Client: My target is an SRPBCC domain-containing protein from Galbibacter orientalis, possibly just one domain: MESIEHINYIKAPKARVYKTLTSEEGLGQVWTKKLKVKPEVGFINEFDFDEGYITKFKIIELVENNKIVWECTASDKEWIGTKVSFELTEKNNTTTLRLKHYNWKKRTEFYGWCNYNWAMFLLRLKTYCEN

The starting nanobody is: QVQLVESVGGLVQPGDSLRLSCAASGPNADLDLMAWFRQVPGKEREFVSHIDPLGITDYADSVEGRFTISRDSAKRTVYLQMNTLAPEDTAAYYCAARRPAFRRGRKASSYDSWGQGTLVTVSS

Co-folded model of the target and the binder:
Amino acid sequence: MESIEHINYIKAPKARVYKTLTSEEGLGQVWTKKLKVKPEVGFINEFDFDEGYITKFKIIELVENNKIVWECTASDKEWIGTKVSFELTEKNNTTTLRLKHYNWKKRTEFYGWCNYNWAMFLLRLKTYCEN
Amino acid sequence: QVQLVESVGGLVQPGDSLRLSCAASGPNADLDLMAWFRQVPGKEREFVSHIDPLGITDYADSVEGRFTISRDSAKRTVYLQMNTLAPEDTAAYYCAARRPAFRRGRKASSYDSWGQGTLVTVSS
């Protein structure tokens, strides 16, 4: 099983980063235009990448301001069964965000593309949260 | 929001070439997936091509091999080089942008910023 991993330093409180990653407003600004999001364990977040299907992430863990874990239940075949985790720590008004997208079966071309896109997502998240 | 302005289109003969440009401004313009769509009156906007921030491209089957999309990040400009134009290529051409989304979207509904459109006419 393979894992995509990133670290991001965001000059903002972890509560702001957490709220951005758990709300329709926040994810609508940094990820997809069409989505359905609620911060409840068991809720299935929906993201429309306009590919003819809806990408679905079940929320499997929430620790307020500290941790979010999603499990992909519908999407591109390679994503199904993978998990995304966001872990937040804060020091001196800077949040360290550790992102993992894990349980990939192989390092495919699509895996590499997602590695790049996660970095771009994190840059948009940083820009949004710091302003 | 990214703001987009297309160059002037034109009237050309079959077999001619034409180059369109699209100037982008606003926050995150360099990080967006940029695309060209076209529309014949009475029909839906049709995907032509897109290019991501890394320069990875995609083309509709009807234009592949004839059209080339490119971008100049320093000028914040996206280009569509259209070669071997045919009457079937007559349409209003639109520049569009969407935030990166882990997918190579071909549907107009996935794009959240649009230019005003520019007319390209290929006479028969």
């Amino acid at each position: 099983m393979e894992s995509i991993e990133h670290i991001n330093y965001i000059k903002a409180p972890k509560a702001r980063v957490y709220k951005t990653l758990t709300s329709e407003e926040g994810l609508g600004q940094v990820w997809t235009k069409k989505l359905k999001v609620k911060p409840e364990v068991g809720f299935i977040n929906e993201f429309d990448f306009d590919e003819g299907y809806i990408t679905k992430f079940k929320i499997i863990e929430l620790v307020e301001n500290n941790k979010i874990v999603w499990e992909c239940t519908a999407s591109d075949k390679e994503w199904i069964g993978t998990k995304v985790s966001f872990e937040l720590t804060e020091k001196n008004n800077t949040t360290t965000l550790r992102l993992k997208h894990y349980n990939w079966k192989k390092r495919t071309e699509f895996y590499g593309w997602c590695n790049y896109n996660w970095a771009m997502f994190l840059l948009r998240l940083k820009t949004y949260c710091e302003n | 929001q990214v703001q987009l302005v297309e160059s002037v289109g034109g009237l050309v003969q079959p077999g001619d070439s034409l180059r369109l440009s699209c100037a982008a401004s606003g926050p995150n313009a360099d990080l967006d997936l940029m695309a060209w769509f076209r529309q014949v009156p009475g029909k839906e906007r049709e995907f032509v091509s897109h290019i991501d921030p890394l320069g990875i491209t995609d083309y509709a089957d009807s234009v592949e091999g004839r059209f080339t999309i490119s971008r100049d990040s320093a000028k914040r400009t996206v280009y569509l080089q259209m070669n071997t134009l045919a009457p079937e290529d007559t349409a209003a051409y639109y520049c569009a942008a969407r935030r990166p989304a882990f997918r190579r979207g071909r549907k107009a509904s996935s794009y959240d910023s649009w230019g005003q459109g520019t007319l390209v006419t290929v006479s028969s």

What does the site look like?

Consultant: The nanobody covers helices bearing target W113, M120 and R124, while CDR3 also reaches strand residue F49 and the acidic D50 and E51. Numbering is sequential along each chain, not an antibody scheme. All structures and outcomes here are computed, with no lab measurement behind them. Each mutant is compared with the parent, the best design so far.

Client: Classify R99→Y, in CDR3: affinity-enhancing, affinity-reducing or neutral?

Consultant: Predicted neutral. Arginine hydrogen-bonds to the target's G28 backbone but sits near the like-charged R124. Tyrosine bonds to the Q29 backbone and K33 instead and lies against W31, apparently an even trade. R99 stays.

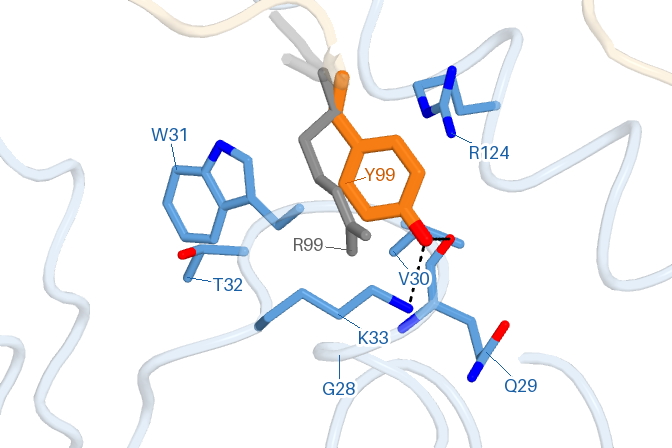
R99→Y beside target G28 through K33 and R124, with the old side chain gray, the new orange and the target blue. Only one of the repeated predictions is pictured each time, with dashes for its possible hydrogen bonds; the text follows the consensus of the predictions, so the two can differ.

Client: Is N28→D, in CDR1, likely to hurt the interaction?

Consultant: Yes, it likely hurts. Asparagine rests against target R124, and the mutant has no reliable pose. An acid might seem to suit that arginine, so the contacts don't explain the loss.

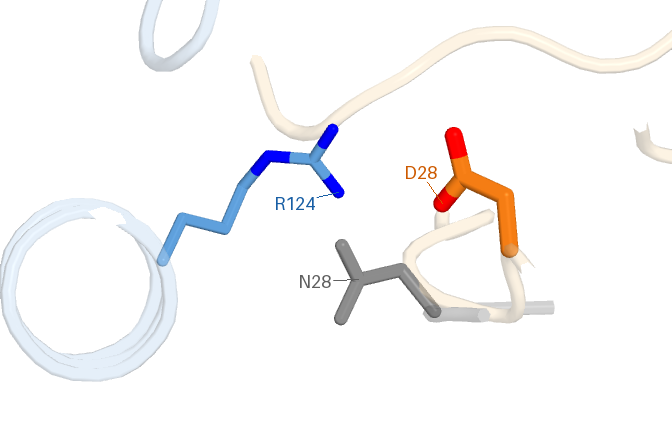
N28→D overlaid on the parent's pose, near target R124.

Client: Weaker or stronger: the binder with F102→I?

Consultant: Predicted weaker, with no dependable placement. This CDR3 phenylalanine nestles among target W31, W79, C114, N117 and W118. A smaller, branched side chain probably fills that aromatic pocket poorly.

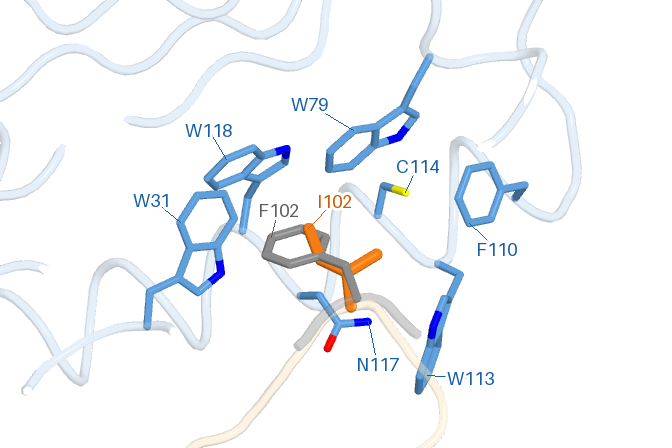
F102→I among target W31, W79, N117 and W118.

Client: How would you classify R98→K, in CDR3?

Consultant: Neutral, as modelled. Arginine only grazes target F49 and E51. Lysine keeps the charge and still brushes F49, so little changes, and the parent stands.

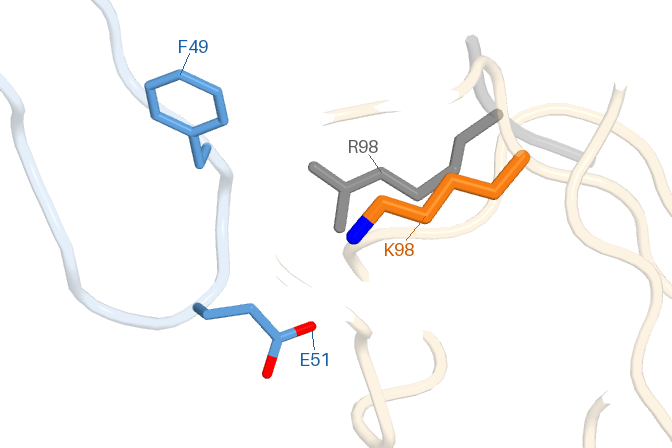
R98→K near target F49 and E51.

Client: Would Y111→V hurt?

Consultant: No, the interaction probably stays the same. This CDR3 tyrosine hardly meets target K33, and the valine residue bonds to it through its backbone. The ring seems dispensable, but with no gain, Y111 stays.

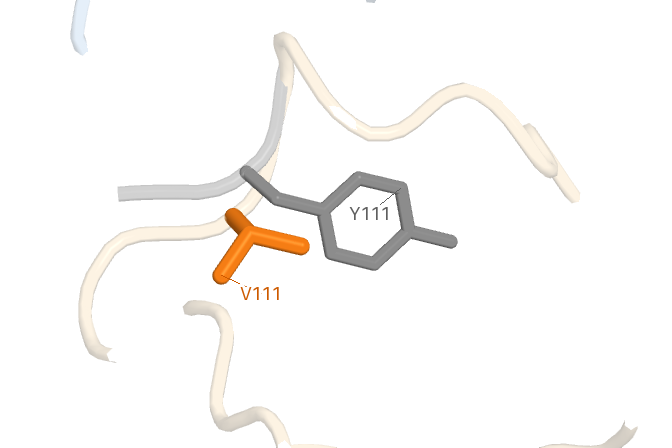
Y111→V, with no target residue close enough to draw.

Client: Weaker or stronger with F102→P?

Consultant: Weaker, by prediction, and no credible pose emerges. Proline removes the ring from between the target's tryptophans and may also distort CDR3.

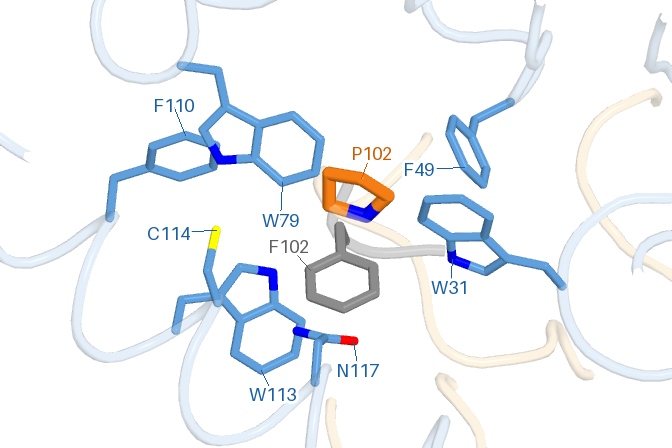
F102→P among target W31, F49, W79 and W113.

Client: Which class does R99→G fall into?

Consultant: Predicted affinity-reducing, with no settled pose. Glycine has no side chain to reach the target's G28 backbone and may loosen the loop. Removing the like charge near R124 is evidently not enough.

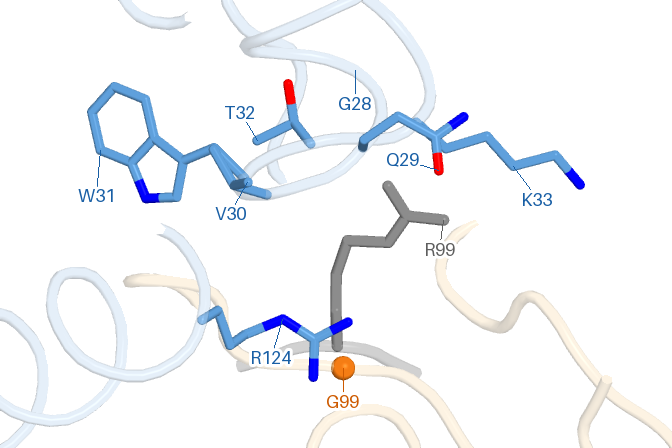
R99→G overlaid on the parent's pose, near target G28 through K33 and R124.

Client: Is R106→Y, in CDR3, likely to hurt?

Consultant: No, it should actually help. Arginine has no stable contact, whereas the tyrosine residue's backbone hydrogen-bonds to target E51. Binder S110 and the K107 backbone also gain bonds to E51, though R103 loses touch with it and its bond to target Y53. The benefit plausibly comes from a reseated loop, since the ring shows no contact. This mutant becomes the parent.

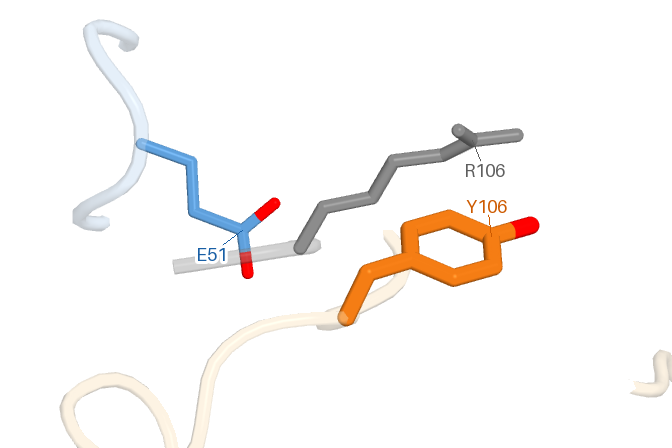
R106→Y beside target E51.

Client: Weaker or stronger with S110→V, also in CDR3?

Consultant: Much weaker in the prediction, with no trustworthy pose. Serine sits against target D50 and hydrogen-bonds to E51. Valine lacks the hydroxyl and would put a greasy branch beside two acids.

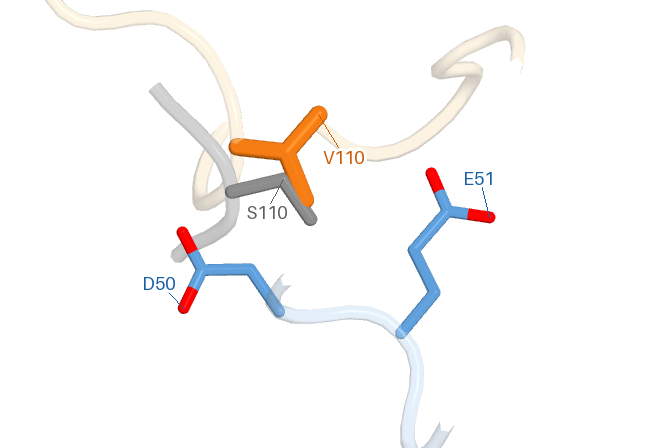
S110→V beside target D50 and E51.

Client: How do you classify R99→Q?

Consultant: Computed as neutral. In this parent, arginine bonds to the target's G28 and Q29 backbones. Glutamine keeps the Q29 bond and the contact with R124, so a positive charge seems optional. Elsewhere, binder D52 gains a bond to target Y116, while binder D112 loses its salt bridge to K33. R99 stays.

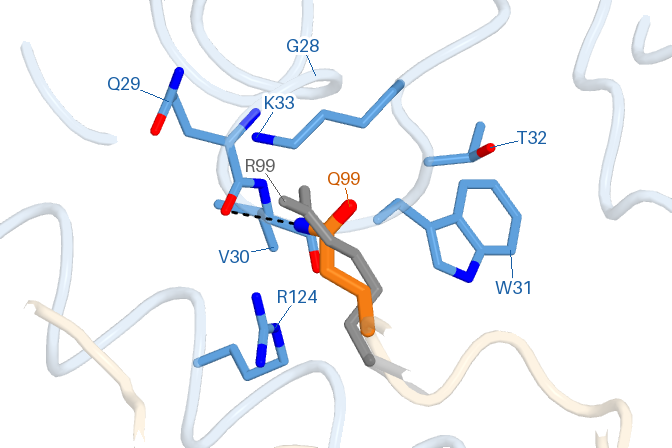
R99→Q beside target G28 through K33 and R124.

Client: Does A101→L, in CDR3, hurt the interaction?

Consultant: No, it is expected to help. Alanine touches only target F49, while leucine reaches W31 and T32 too, probably filling spare hydrophobic space. Binder R99 gains a bond to the W31 backbone and F102 meets F49, although binder L31 leaves target M120. L101 joins Y106 in the parent.

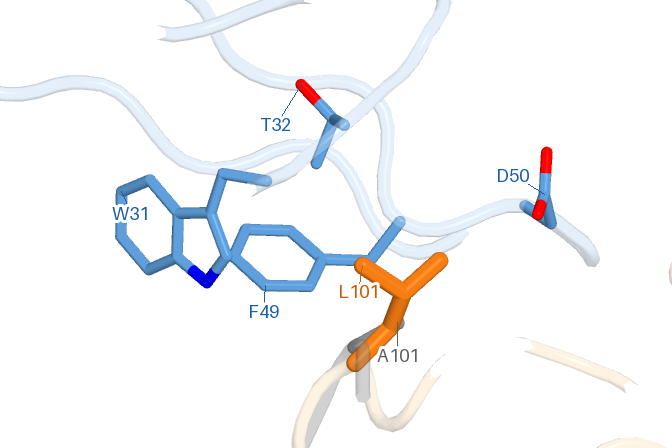
A101→L among target W31, T32, F49 and D50.

Client: Weaker or stronger with R99→K?

Consultant: Modelled as weaker. Arginine now bonds to the target's G28 and W31 backbones. Lysine makes neither bond and only leans on R124, and the salt bridge from binder D112 to K33 goes too. Charge alone apparently cannot replace those hydrogen bonds.

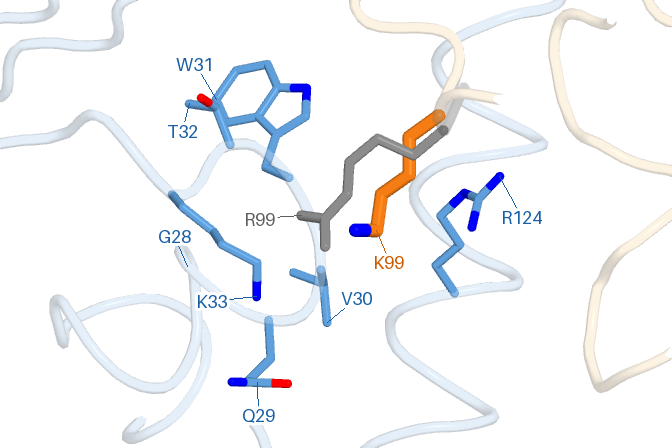
R99→K beside target G28 through K33 and R124.

Client: What class is D112→S, in CDR3?

Consultant: Predicted neutral. Aspartate forms that salt bridge with target K33, while serine makes no lasting contact, and binder F102 loses a backbone bond to target N117. The bridge seems to contribute little. The parent keeps D112.

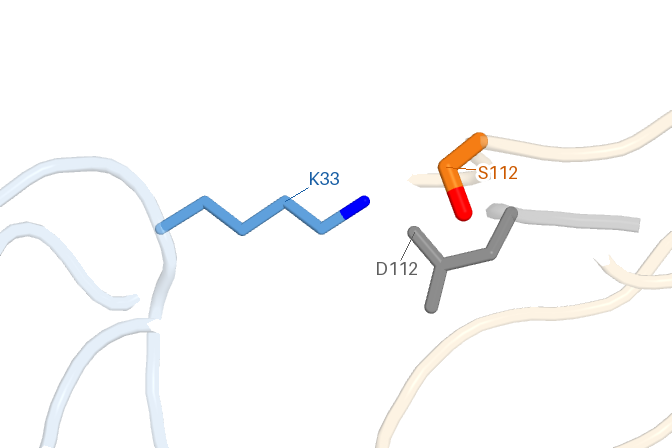
D112→S near target K33.

Client: Is F102→Y likely to hurt?

Consultant: No, it should help greatly. Tyrosine stays against target F49, W79 and N117, trades W31, C114 and W118 for F110, and hydrogen-bonds to S75 and D76. Binder R104 also gains a bond to N117. The pocket seems to suit an aromatic ring whose hydroxyl can reach those polar loop residues. This is the new parent.

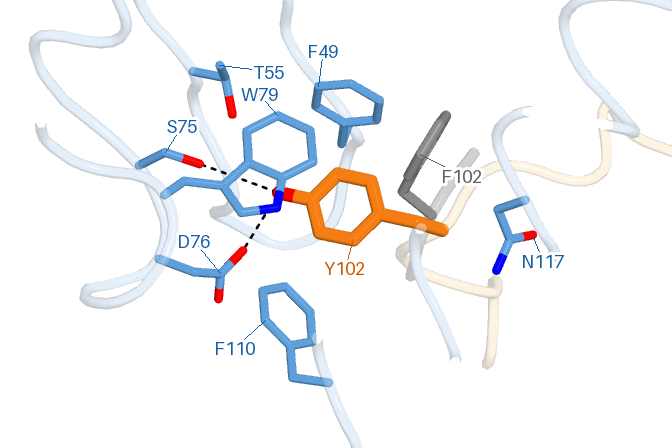
F102→Y among target F49, S75, D76, W79, F110 and N117.

Client: Weaker or stronger with R99→M?

Consultant: Predicted far weaker, with no convincing pose. Methionine is long but cannot replace arginine's bonds to the target's G28 and W31 backbones. Across different parents, the tolerated substitutions, tyrosine and glutamine, both bond to that stretch of backbone, which is probably what matters.

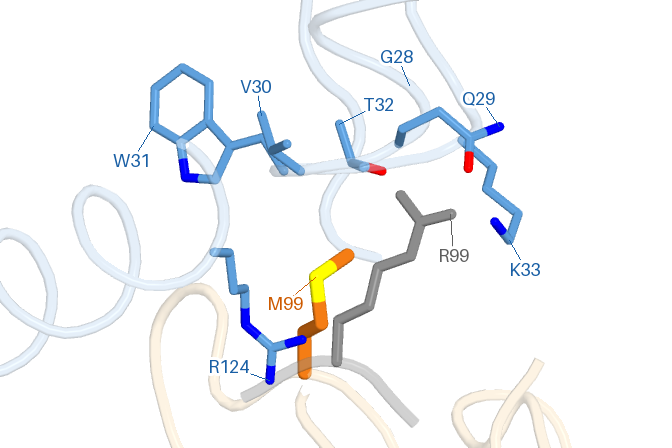
R99→M beside target G28 through K33 and R124.

Client: And how would you classify R103→F, in CDR3?

Consultant: Strongly affinity-reducing, by prediction, and the pose is uncertain. Arginine lies against target F49 and Y53 and forms a salt bridge with D76. Phenylalanine might suit the rings but cannot pair with the acid, which likely explains the loss.

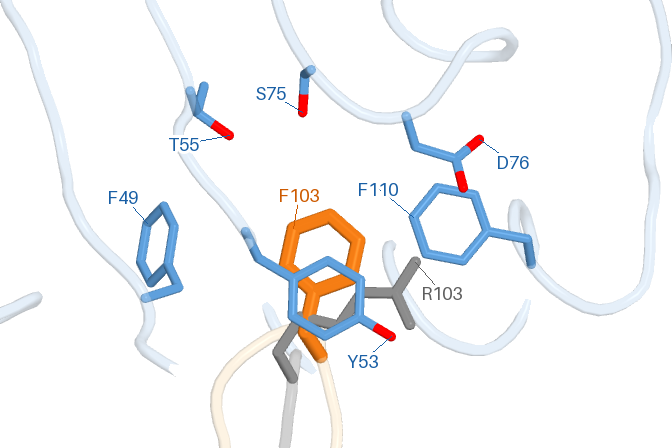
R103→F near target F49, Y53 and D76.

Client: Which design is best overall, and what does this target want?

Consultant: The design carrying A101→L/F102→Y/R106→Y is predicted to bind far better than the start, with a confidently modelled interface: QVQLVESVGGLVQPGDSLRLSCAASGPNADLDLMAWFRQVPGKEREFVSHIDPLGITDYADSVEGRFTISRDSAKRTVYLQMNTLAPEDTAAYYCAARRPLYRRGYKASSYDSWGQGTLVTVSS

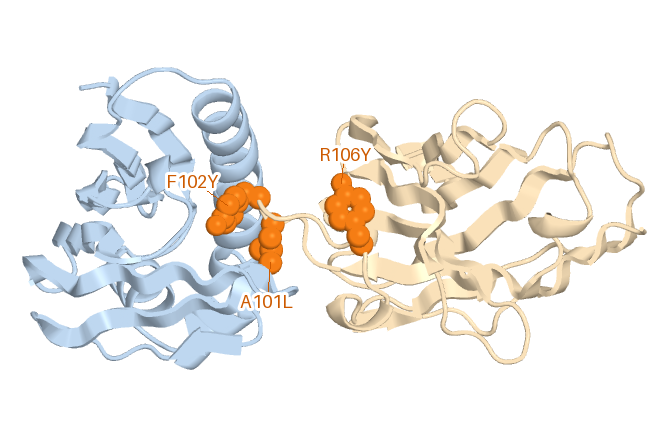
The final complex, target pale blue and binder pale orange, with side chains that differ from the start as orange spheres.

The predictions favor an interface carried by CDR3: leucine at 101 against target W31 and F49, tyrosine at 102 reaching S75 and D76, and arginine at 103 paired with D76. They favor a side chain at 99 that hydrogen-bonds to the target backbone between G28 and W31, with tyrosine at 106 and serine at 110 holding the loop against E51. Binder positions 98, 111 and 112 tolerate the substitutions tried. The contacts of binder D32 with target R124, and of CDR2 with W113, Y116 and M120, persist but are untested.

The predictions argue against losing the ring at 102, putting nonpolar residues at 103 or 110, using glycine, lysine or methionine at 99, or placing aspartate at binder position 28.